The target is a cupin type-2 domain-containing protein from Bacteroidota, possibly a single domain of it.

Target sequence: MNFKDIHTNEKDLETKILFTPNDGKAIAIRLANQAILKEHITTVPAFLICISGETLYEDEQGKSILLKNGDFTSIEPNVKHWLKAISESHLLLLK

Starting nanobody, with residues numbered sequentially along the chain: DVQLQASGGGSVQAGGSLRLSCVASQNITTFITLGWYRQVPGSQRERVALIFSGYINYAGSVEGRFTISRDNAKNSIYLQMNNLKPEDSAVYYCRAFNGNQYWGQGTQVTVSS

Predicted structure:
Amino acid sequence: MNFKDIHTNEKDLETKILFTPNDGKAIAIRLANQAILKEHITTVPAFLICISGETLYEDEQGKSILLKNGDFTSIEPNVKHWLKAISESHLLLLK
Amino acid sequence: DVQLQASGGGSVQAGGSLRLSCVASQNITTFITLGWYRQVPGSQRERVALIFSGYINYAGSVEGRFTISRDNAKNSIYLQMNNLKPEDSAVYYCRAFNGNQYWGQGTQVTVSS
Repeated sequence: MNFKDIHTNEKDLETKILFTPNDGKAIAIRLANQAILKEHITTVPAFLICISGETLYEDEQGKSILLKNGDFTSIEPNVKHWLKAISESHLLLLK
Repeated sequence: DVQLQASGGGSVQAGGSLRLSCVASQNITTFITLGWYRQVPGSQRERVALIFSGYINYAGSVEGRFTISRDNAKNSIYLQMNNLKPEDSAVYYCRAFNGNQYWGQGTQVTVSS
């Protein structure tokens, strides 16, 4: 899912709630080219946004997403997941 | 269209071994992730072993007993399963990912005590 694709484009101002954090944290993540964020869980729902670069998100239940500029995904609590930067990436995590 | 053909399942006694094979219809070097998942009826599919960018990722329950490998010349990936346990009984699916997901039809593994 990409930010540019979530609106109907019928009005000059359109808003959509994508995620309501439980913890109220916004975390900036930088992954160097080819870097791996090793397998981890979150105990609360989280929302991951790719700001720049190209990063693989995968989880143990078979979800896989190649995140590019403006792409986002939810992260299910207590499901093991990992990230692999295909190129240097900057991501935003909301939880 | 990518097709994946999984084989090598069967019935085995606990402590035994099986080797699963998966042959792709296309060059497997074009995929970001290759590997195996398994599913027991009524349960969620779970990751068993994955290869991505020279890294291998195993489920904790199979680490040390299972070995994933690939043969690029044969467009194949393999899962060597040693010291099999009844809890390893499942349908095993091979999977390839390149931005799209491709799944094999599965092969049944049954481990009797």

All structures and binding outcomes here are computational predictions, and none has been measured.

## Trial 1: Position 97

Phe97 in the binder's CDR3 was changed to Ile, and the variant was predicted to bind far worse than the starting design. The phenyl ring had lain against target Leu56, Ser64, Ile65 and Leu66. With Ile, no reliable binding pose emerged. Ile is also hydrophobic, but it is shorter and branched, so it probably could not cover this patch as a flat ring did.

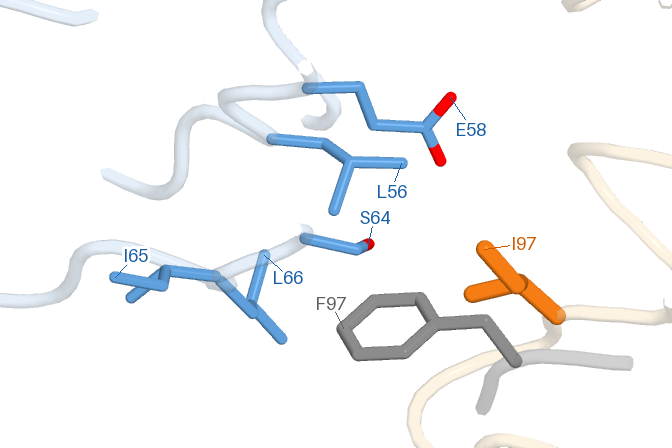
Phe97 to Ile near target Leu56, Ser64, Ile65 and Leu66, with the old side chain gray, the new one orange and the target's residues blue. Here and below, any dashes link polar atoms that lie close in one sampled model; the discussion ignores those that don't recur across predictions.

## Trial 2: Position 55

Changing Tyr55 to Phe in CDR2 also made predicted binding far worse. Tyr55 had rested against target Ile36, whereas the variant could not be placed on the target with confidence. The edit removed only a hydroxyl group with no identified hydrogen bond to the target, so the contacts do not explain the loss.

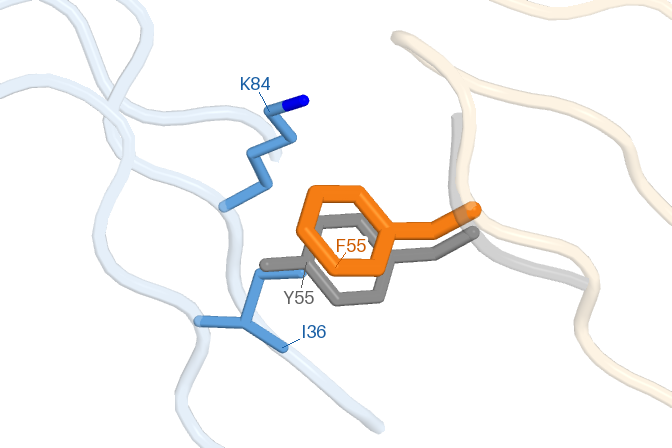
Tyr55 to Phe, shown with target Ile36 and Lys84.

## Trial 3: Positions 52, 53 and 57

The CDR2 edits Phe52 to Leu, Ser53 to Gly and Asn57 to Met together left predicted binding about the same, and were not kept. Leu52 still met target Lys84 but exchanged Trp82 for Ile36, while Gly53 only grazed Lys84, which Ser had lain against. Met57 replaced a hydrogen bond to target Glu39 with packing against Glu39 and Trp82. Elsewhere, binder Tyr55 gained contact with target Lys38, and binder Phe97 lost contact with target Ile65. These gains and losses may have cancelled.

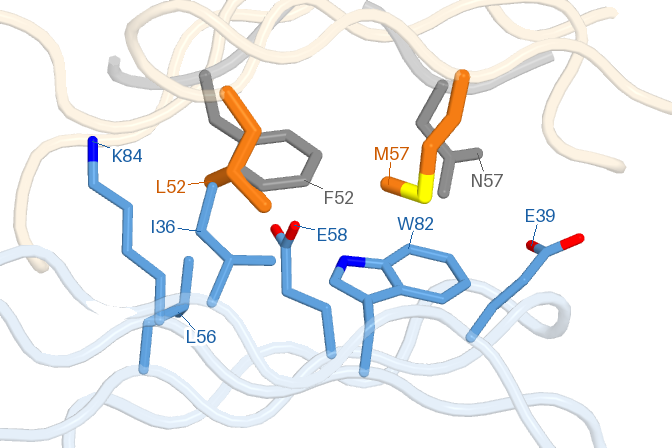
Phe52 to Leu and Asn57 to Met among target Ile36, Glu39, Trp82 and Lys84.

## Trial 4: Positions 33, 50 and 55

Thr33 to Asn in CDR1, with Leu50 to Phe and Tyr55 to His in CDR2, gave a variant predicted to bind far worse. Thr33 had hydrogen-bonded to target Glu58, Leu50 had touched Trp82 and Tyr55 had touched Ile36. The variant had no dependable pose. Larger side chains at 33 and 50 may have crowded the interface, but no single edit could be blamed.

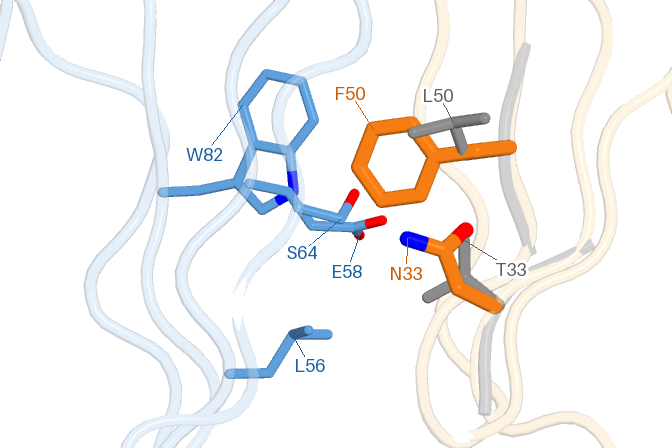
Thr33 to Asn and Leu50 to Phe near target Glu58 and Trp82, with the variant overlaid on the earlier design's pose.

## Trial 5: Positions 55 and 57

With Tyr55 to Asp and Asn57 to Met, the binder was predicted to bind far worse. The edits removed the ring beside target Ile36 and the amide that hydrogen-bonded to Glu39, and the resulting complex was too uncertain to interpret. Met57 had been tolerated in the combination of trial 3, so its effect could not be judged apart from its neighbors.

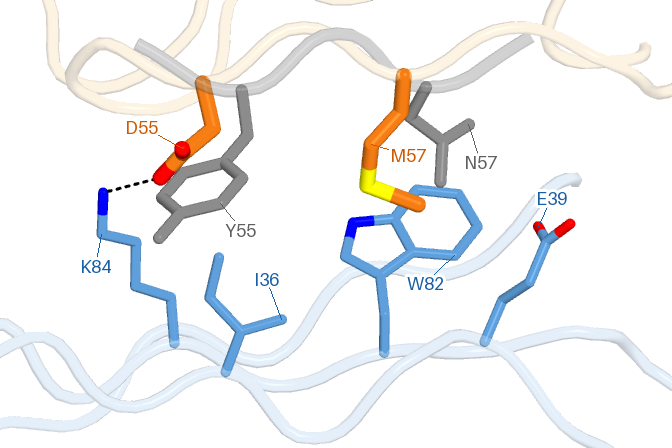
Tyr55 to Asp and Asn57 to Met, with target Ile36, Glu39, Trp82 and Lys84.

## Trial 6: Positions 52 and 55

Phe52 to Leu was paired with Tyr55 to Asp. The variant was predicted to bind better and became the best design so far. Asp55 kept contact with target Ile36 and added a salt bridge to Lys84. Where Phe52 had lain against target Trp82 and Lys84, Leu52 made a backbone hydrogen bond to Lys84. Binder Gln44, in the framework, also came against target Gln61.

Each edit had appeared before without a gain, which suggests that they depended on their context. The smaller Leu may have let CDR2 settle where the carboxylate could reach the positively charged lysine.

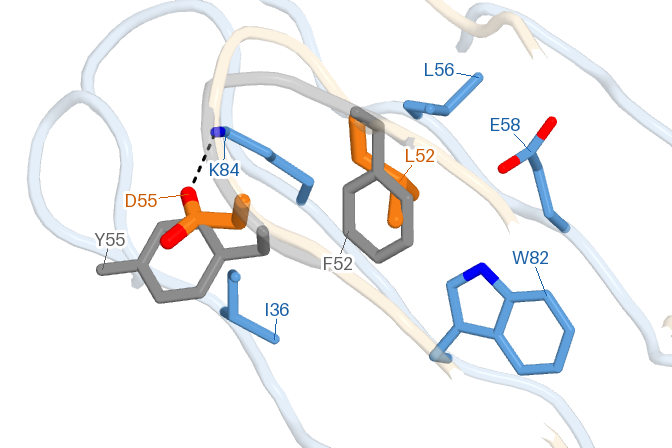
Phe52 to Leu and Tyr55 to Asp beside target Ile36, Trp82 and Lys84.

## Trial 7: Positions 32, 52 and 97

Ile32 to Met in CDR1, Leu52 to Tyr and Phe97 to Asn were together predicted to bind far worse than the best design so far. Ile32 had touched target Leu66, Leu52 had made its backbone bond to Lys84, and Phe97 had covered Leu56, Ser64 and Ile65. No credible pose remained. Putting a small polar amide on a largely hydrophobic patch was a plausible cause, although the other edits may have contributed.

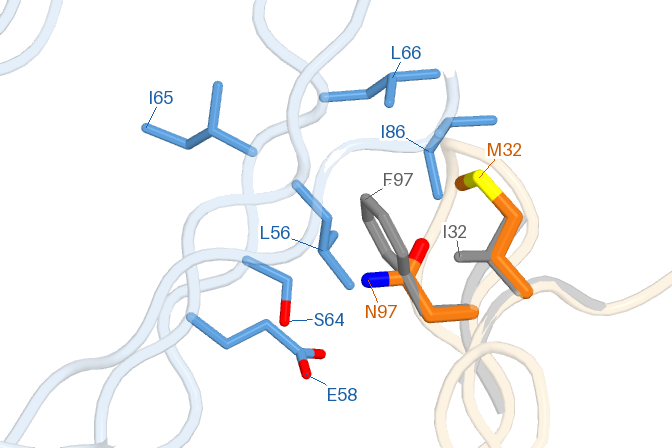
Phe97 to Asn and Ile32 to Met near target Leu56, Ile65, Leu66 and Ile86, superimposed on the earlier design's pose.

## Trial 8: Position 33

The single edit Thr33 to Ser improved predicted binding and was carried forward. Ser kept the hydrogen bond to target Glu58 but gave up Thr's packing against it, and binder Ser53 lost a backbone hydrogen bond to target Lys84. Lost contacts do not account for a gain. One inference is that the hydroxyl was the useful group, and that Thr's extra methyl fitted awkwardly beside the carboxylate.

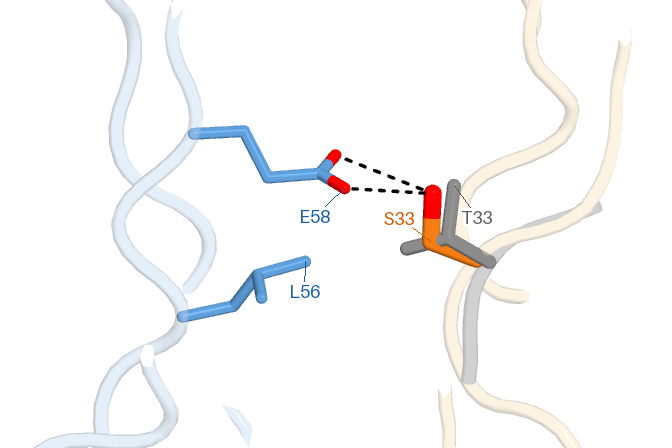
Thr33 to Ser next to target Leu56 and Glu58.

## Trial 9: Positions 52, 95 and 97

Leu52 was returned to Phe, alongside Arg95 to Leu and Phe97 to Leu in CDR3. This variant was predicted to bind far worse. Arg95 had formed a salt bridge with target Glu58 and a hydrogen bond to Ser64, neither of which a Leu side chain can make. The ring at 97 was removed too, and the ring restored at 52 may have disturbed the bond to target Lys84. Without a trustworthy pose, these effects could not be separated.

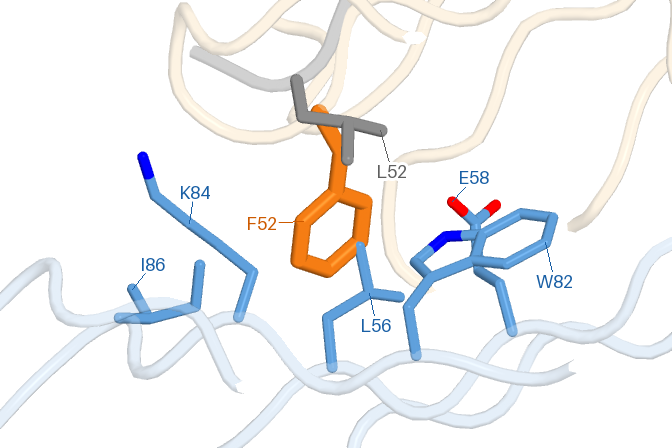
Leu52 to Phe near target Trp82, Lys84 and Ile86, with the variant laid over the earlier design's pose.

## Trial 10: Positions 32, 95 and 101

Ile32 to Leu, Arg95 to Lys and Gln101 to Gly in CDR3 produced a variant predicted to bind better, which became the best design so far. Leu32 kept contact with target Leu66 and also reached Ile86. Lys95 lacked Arg's salt bridge to target Glu58, but retained the hydrogen bond to Ser64 and added one to the backbone of Gly62. Gln101 had bonded to those same target residues, while Gly101 made no lasting contact.

Lys95 thus appeared to take over Gln101's role, and the salt bridge was dispensable in this combination. The gain could have come from that rearrangement, from Leu32's wider hydrophobic contact, or from both.

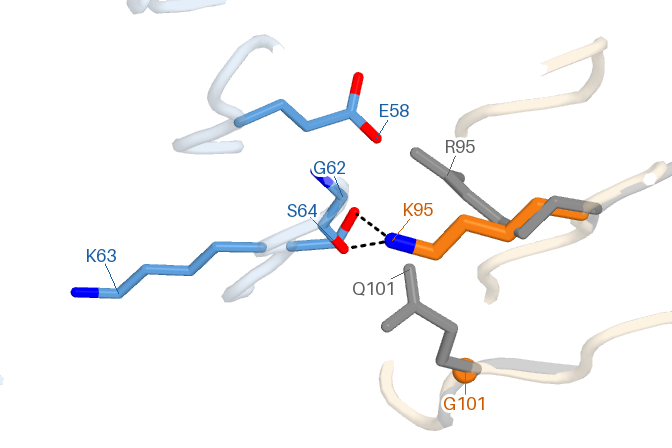
Arg95 to Lys and Gln101 to Gly, with target Glu58, Gly62, Lys63 and Ser64.

## Trial 11: Positions 55 and 97

Asp55 to Thr with Phe97 to Asn was predicted to bind worse. Thr55 lost the salt bridge to target Lys84 and only brushed Ile36, and binder Leu52 now lay against Lys84 without its backbone hydrogen bond. Asn97 hydrogen-bonded to target Ser64 but gave up the ring's packing from Leu56 to Leu66. The new polar bond apparently could not repay the losses at both sites.

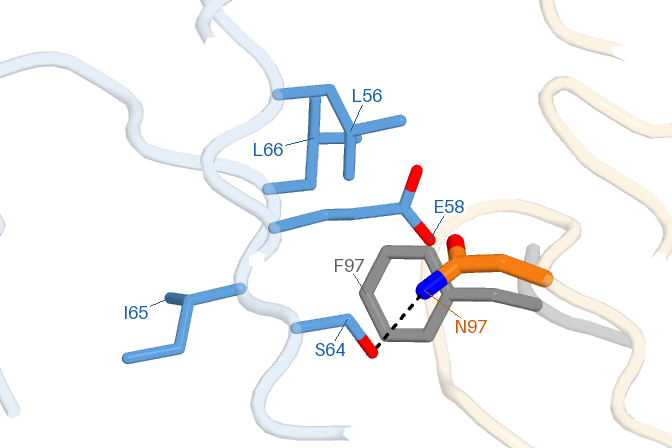
Phe97 to Asn facing target Leu56, Ser64, Ile65 and Leu66.

## Trial 12: Positions 32, 54 and 55

Leu32 to Phe, together with Gly54 to Leu and Asp55 to Met in CDR2, made predicted binding far worse. Phe32 touched target Leu66 and Ile86, as Leu had. Leu54 lost Gly's faint contact with Lys84, and Met55 stayed against Ile36 but could not form the salt bridge. Binder Tyr37 gained a hydrogen bond to the backbone of target Asp59. The missing charge pair probably mattered, and replacing a flexible Gly may also have strained the loop.

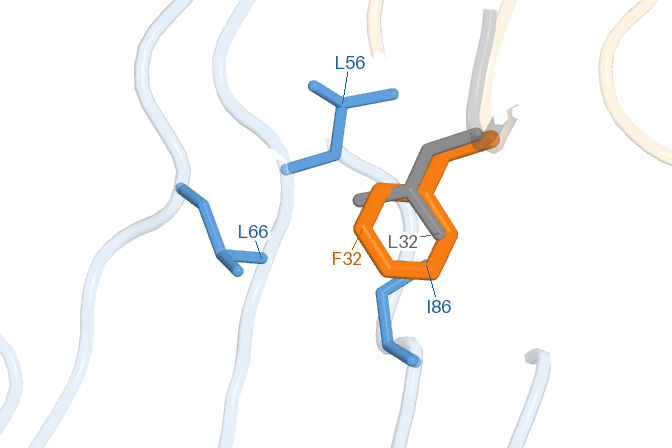
Leu32 to Phe beside target Leu56, Leu66 and Ile86.

## Trial 13: Positions 50, 52 and 53

After the CDR2 edits Leu50 to Ile, Leu52 to Met and Ser53 to Asn, predicted binding was essentially unchanged, and the best design so far was retained. Ile50 only skimmed target Glu58 and Trp82, where Leu had packed against Trp82. Met52 kept the backbone bond to Lys84 and added contact with Leu56, Trp82 and Lys84. Asn53 hydrogen-bonded to target Gln34, which Ser had hardly reached. The added contacts may simply have offset the looser fit at 50.

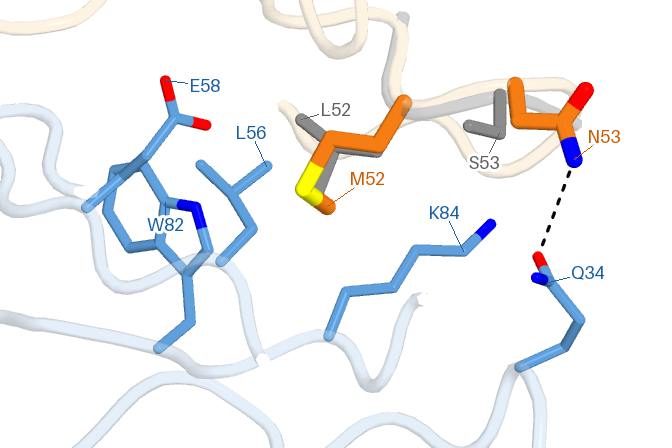
Leu52 to Met and Ser53 to Asn among target Gln34, Leu56, Trp82 and Lys84.

## Trial 14: Positions 52, 95 and 97

Combining Leu52 to Met, Lys95 to Tyr and Phe97 to Val gave a binder predicted to bind far worse. Lys95 had bonded to target Gly62 and Ser64 beside the patch covered by Phe97, and the variant found no convincing pose. Since Met52 had been tolerated in trial 13, the CDR3 edits were the likelier cause: a rigid ring replaced a flexible amine, and a small side chain replaced the phenyl ring.

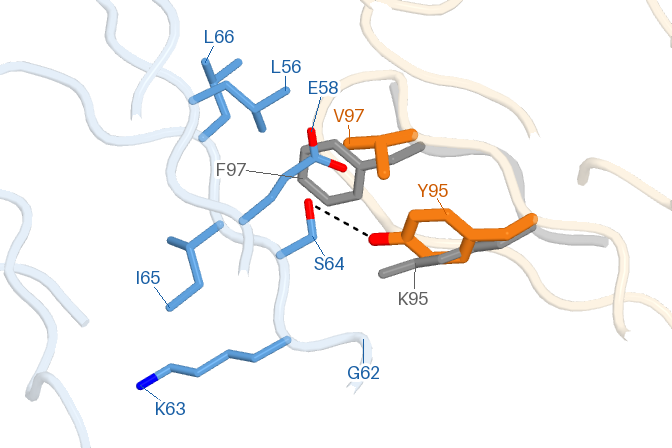
Phe97 to Val and Lys95 to Tyr, with target Leu56, Gly62, Ser64 and Leu66.

## Trial 15: Position 97

Phe97 to Trp, made alone, was predicted to bind far worse. Phe had fitted against target Leu56, Ser64, Ile65 and Leu66, but the Trp variant could not be positioned reliably. Aromatic character was therefore not enough. Taken with trial 1, this suggested a site sensitive to size and shape, for which the indole was probably too large.

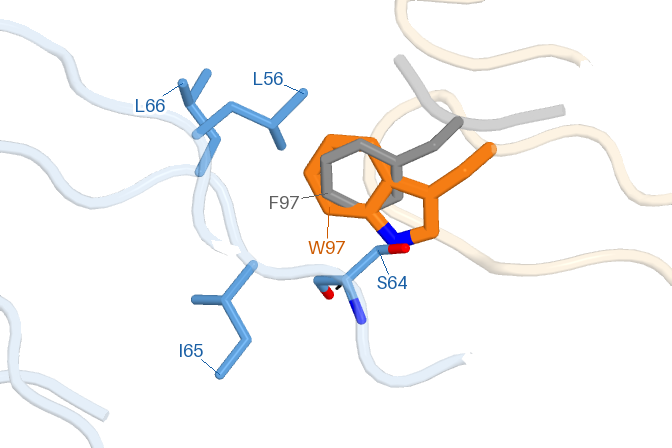
Phe97 to Trp near target Leu56, Ser64, Ile65 and Leu66.

## Trial 16: Positions 33 and 55

With Ser33 to Leu and Asp55 to Val, the design was predicted to bind far worse. Ser33 had hydrogen-bonded to target Glu58, and Asp55 had paired with Lys84. The modelled complex was unreliable, plausibly because both charged target residues lost their polar partners to hydrocarbon side chains.

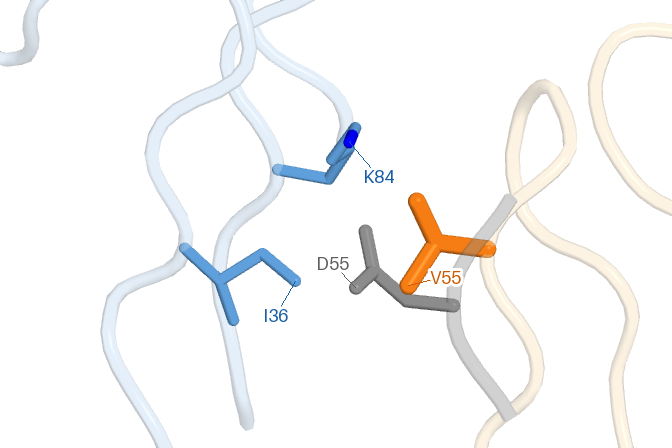
Asp55 to Val beside target Ile36 and Lys84.

## What the target favors

The best design overall came from trial 10 and was predicted to bind far better than the start. It carried Ile32 to Leu, Thr33 to Ser, Phe52 to Leu, Tyr55 to Asp, Arg95 to Lys and Gln101 to Gly.

Final sequence: DVQLQASGGGSVQAGGSLRLSCVASQNITTFLSLGWYRQVPGSQRERVALILSGDINYAGSVEGRFTISRDNAKNSIYLQMNNLKPEDSAVYYCKAFNGNGYWGQGTQVTVSS

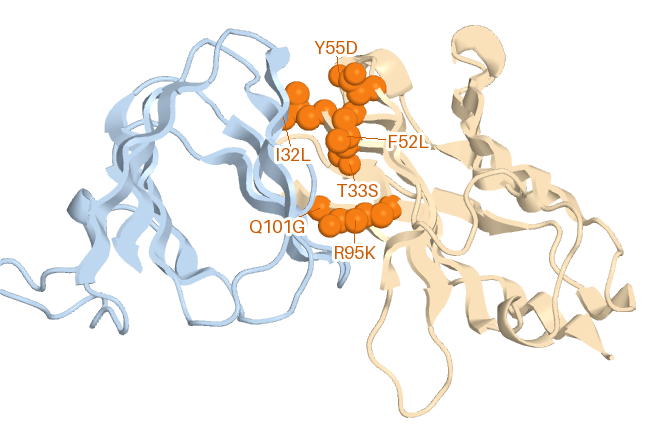
The whole final complex, with the target pale blue, the binder pale orange and the side chains that differ from the start as orange spheres.

The predictions favor hydrophobic cover for the target patch around Leu56, Ile65, Leu66 and Ile86, supplied by binder Phe97 and Leu32. Every variant that replaced Phe97 was predicted to bind worse, including those with Ile or Trp alone. Binder Leu50, Asn57 and Arg47 lay against target Trp82. Arg47 also formed a salt bridge with target Glu39 and a backbone hydrogen bond with Glu60, though it was never varied.

At the polar sites, the predictions favor a small hydroxyl at binder position 33 for target Glu58, and Lys95, accompanied by Gly101, for target Gly62 and Ser64. For target Lys84 they favor Asp55 together with a non-aromatic residue such as Leu at 52. They argue against changing the ring at 97, enlarging position 33, or removing the charge at 55 or 95, although the evidence for the last two points came from combined edits.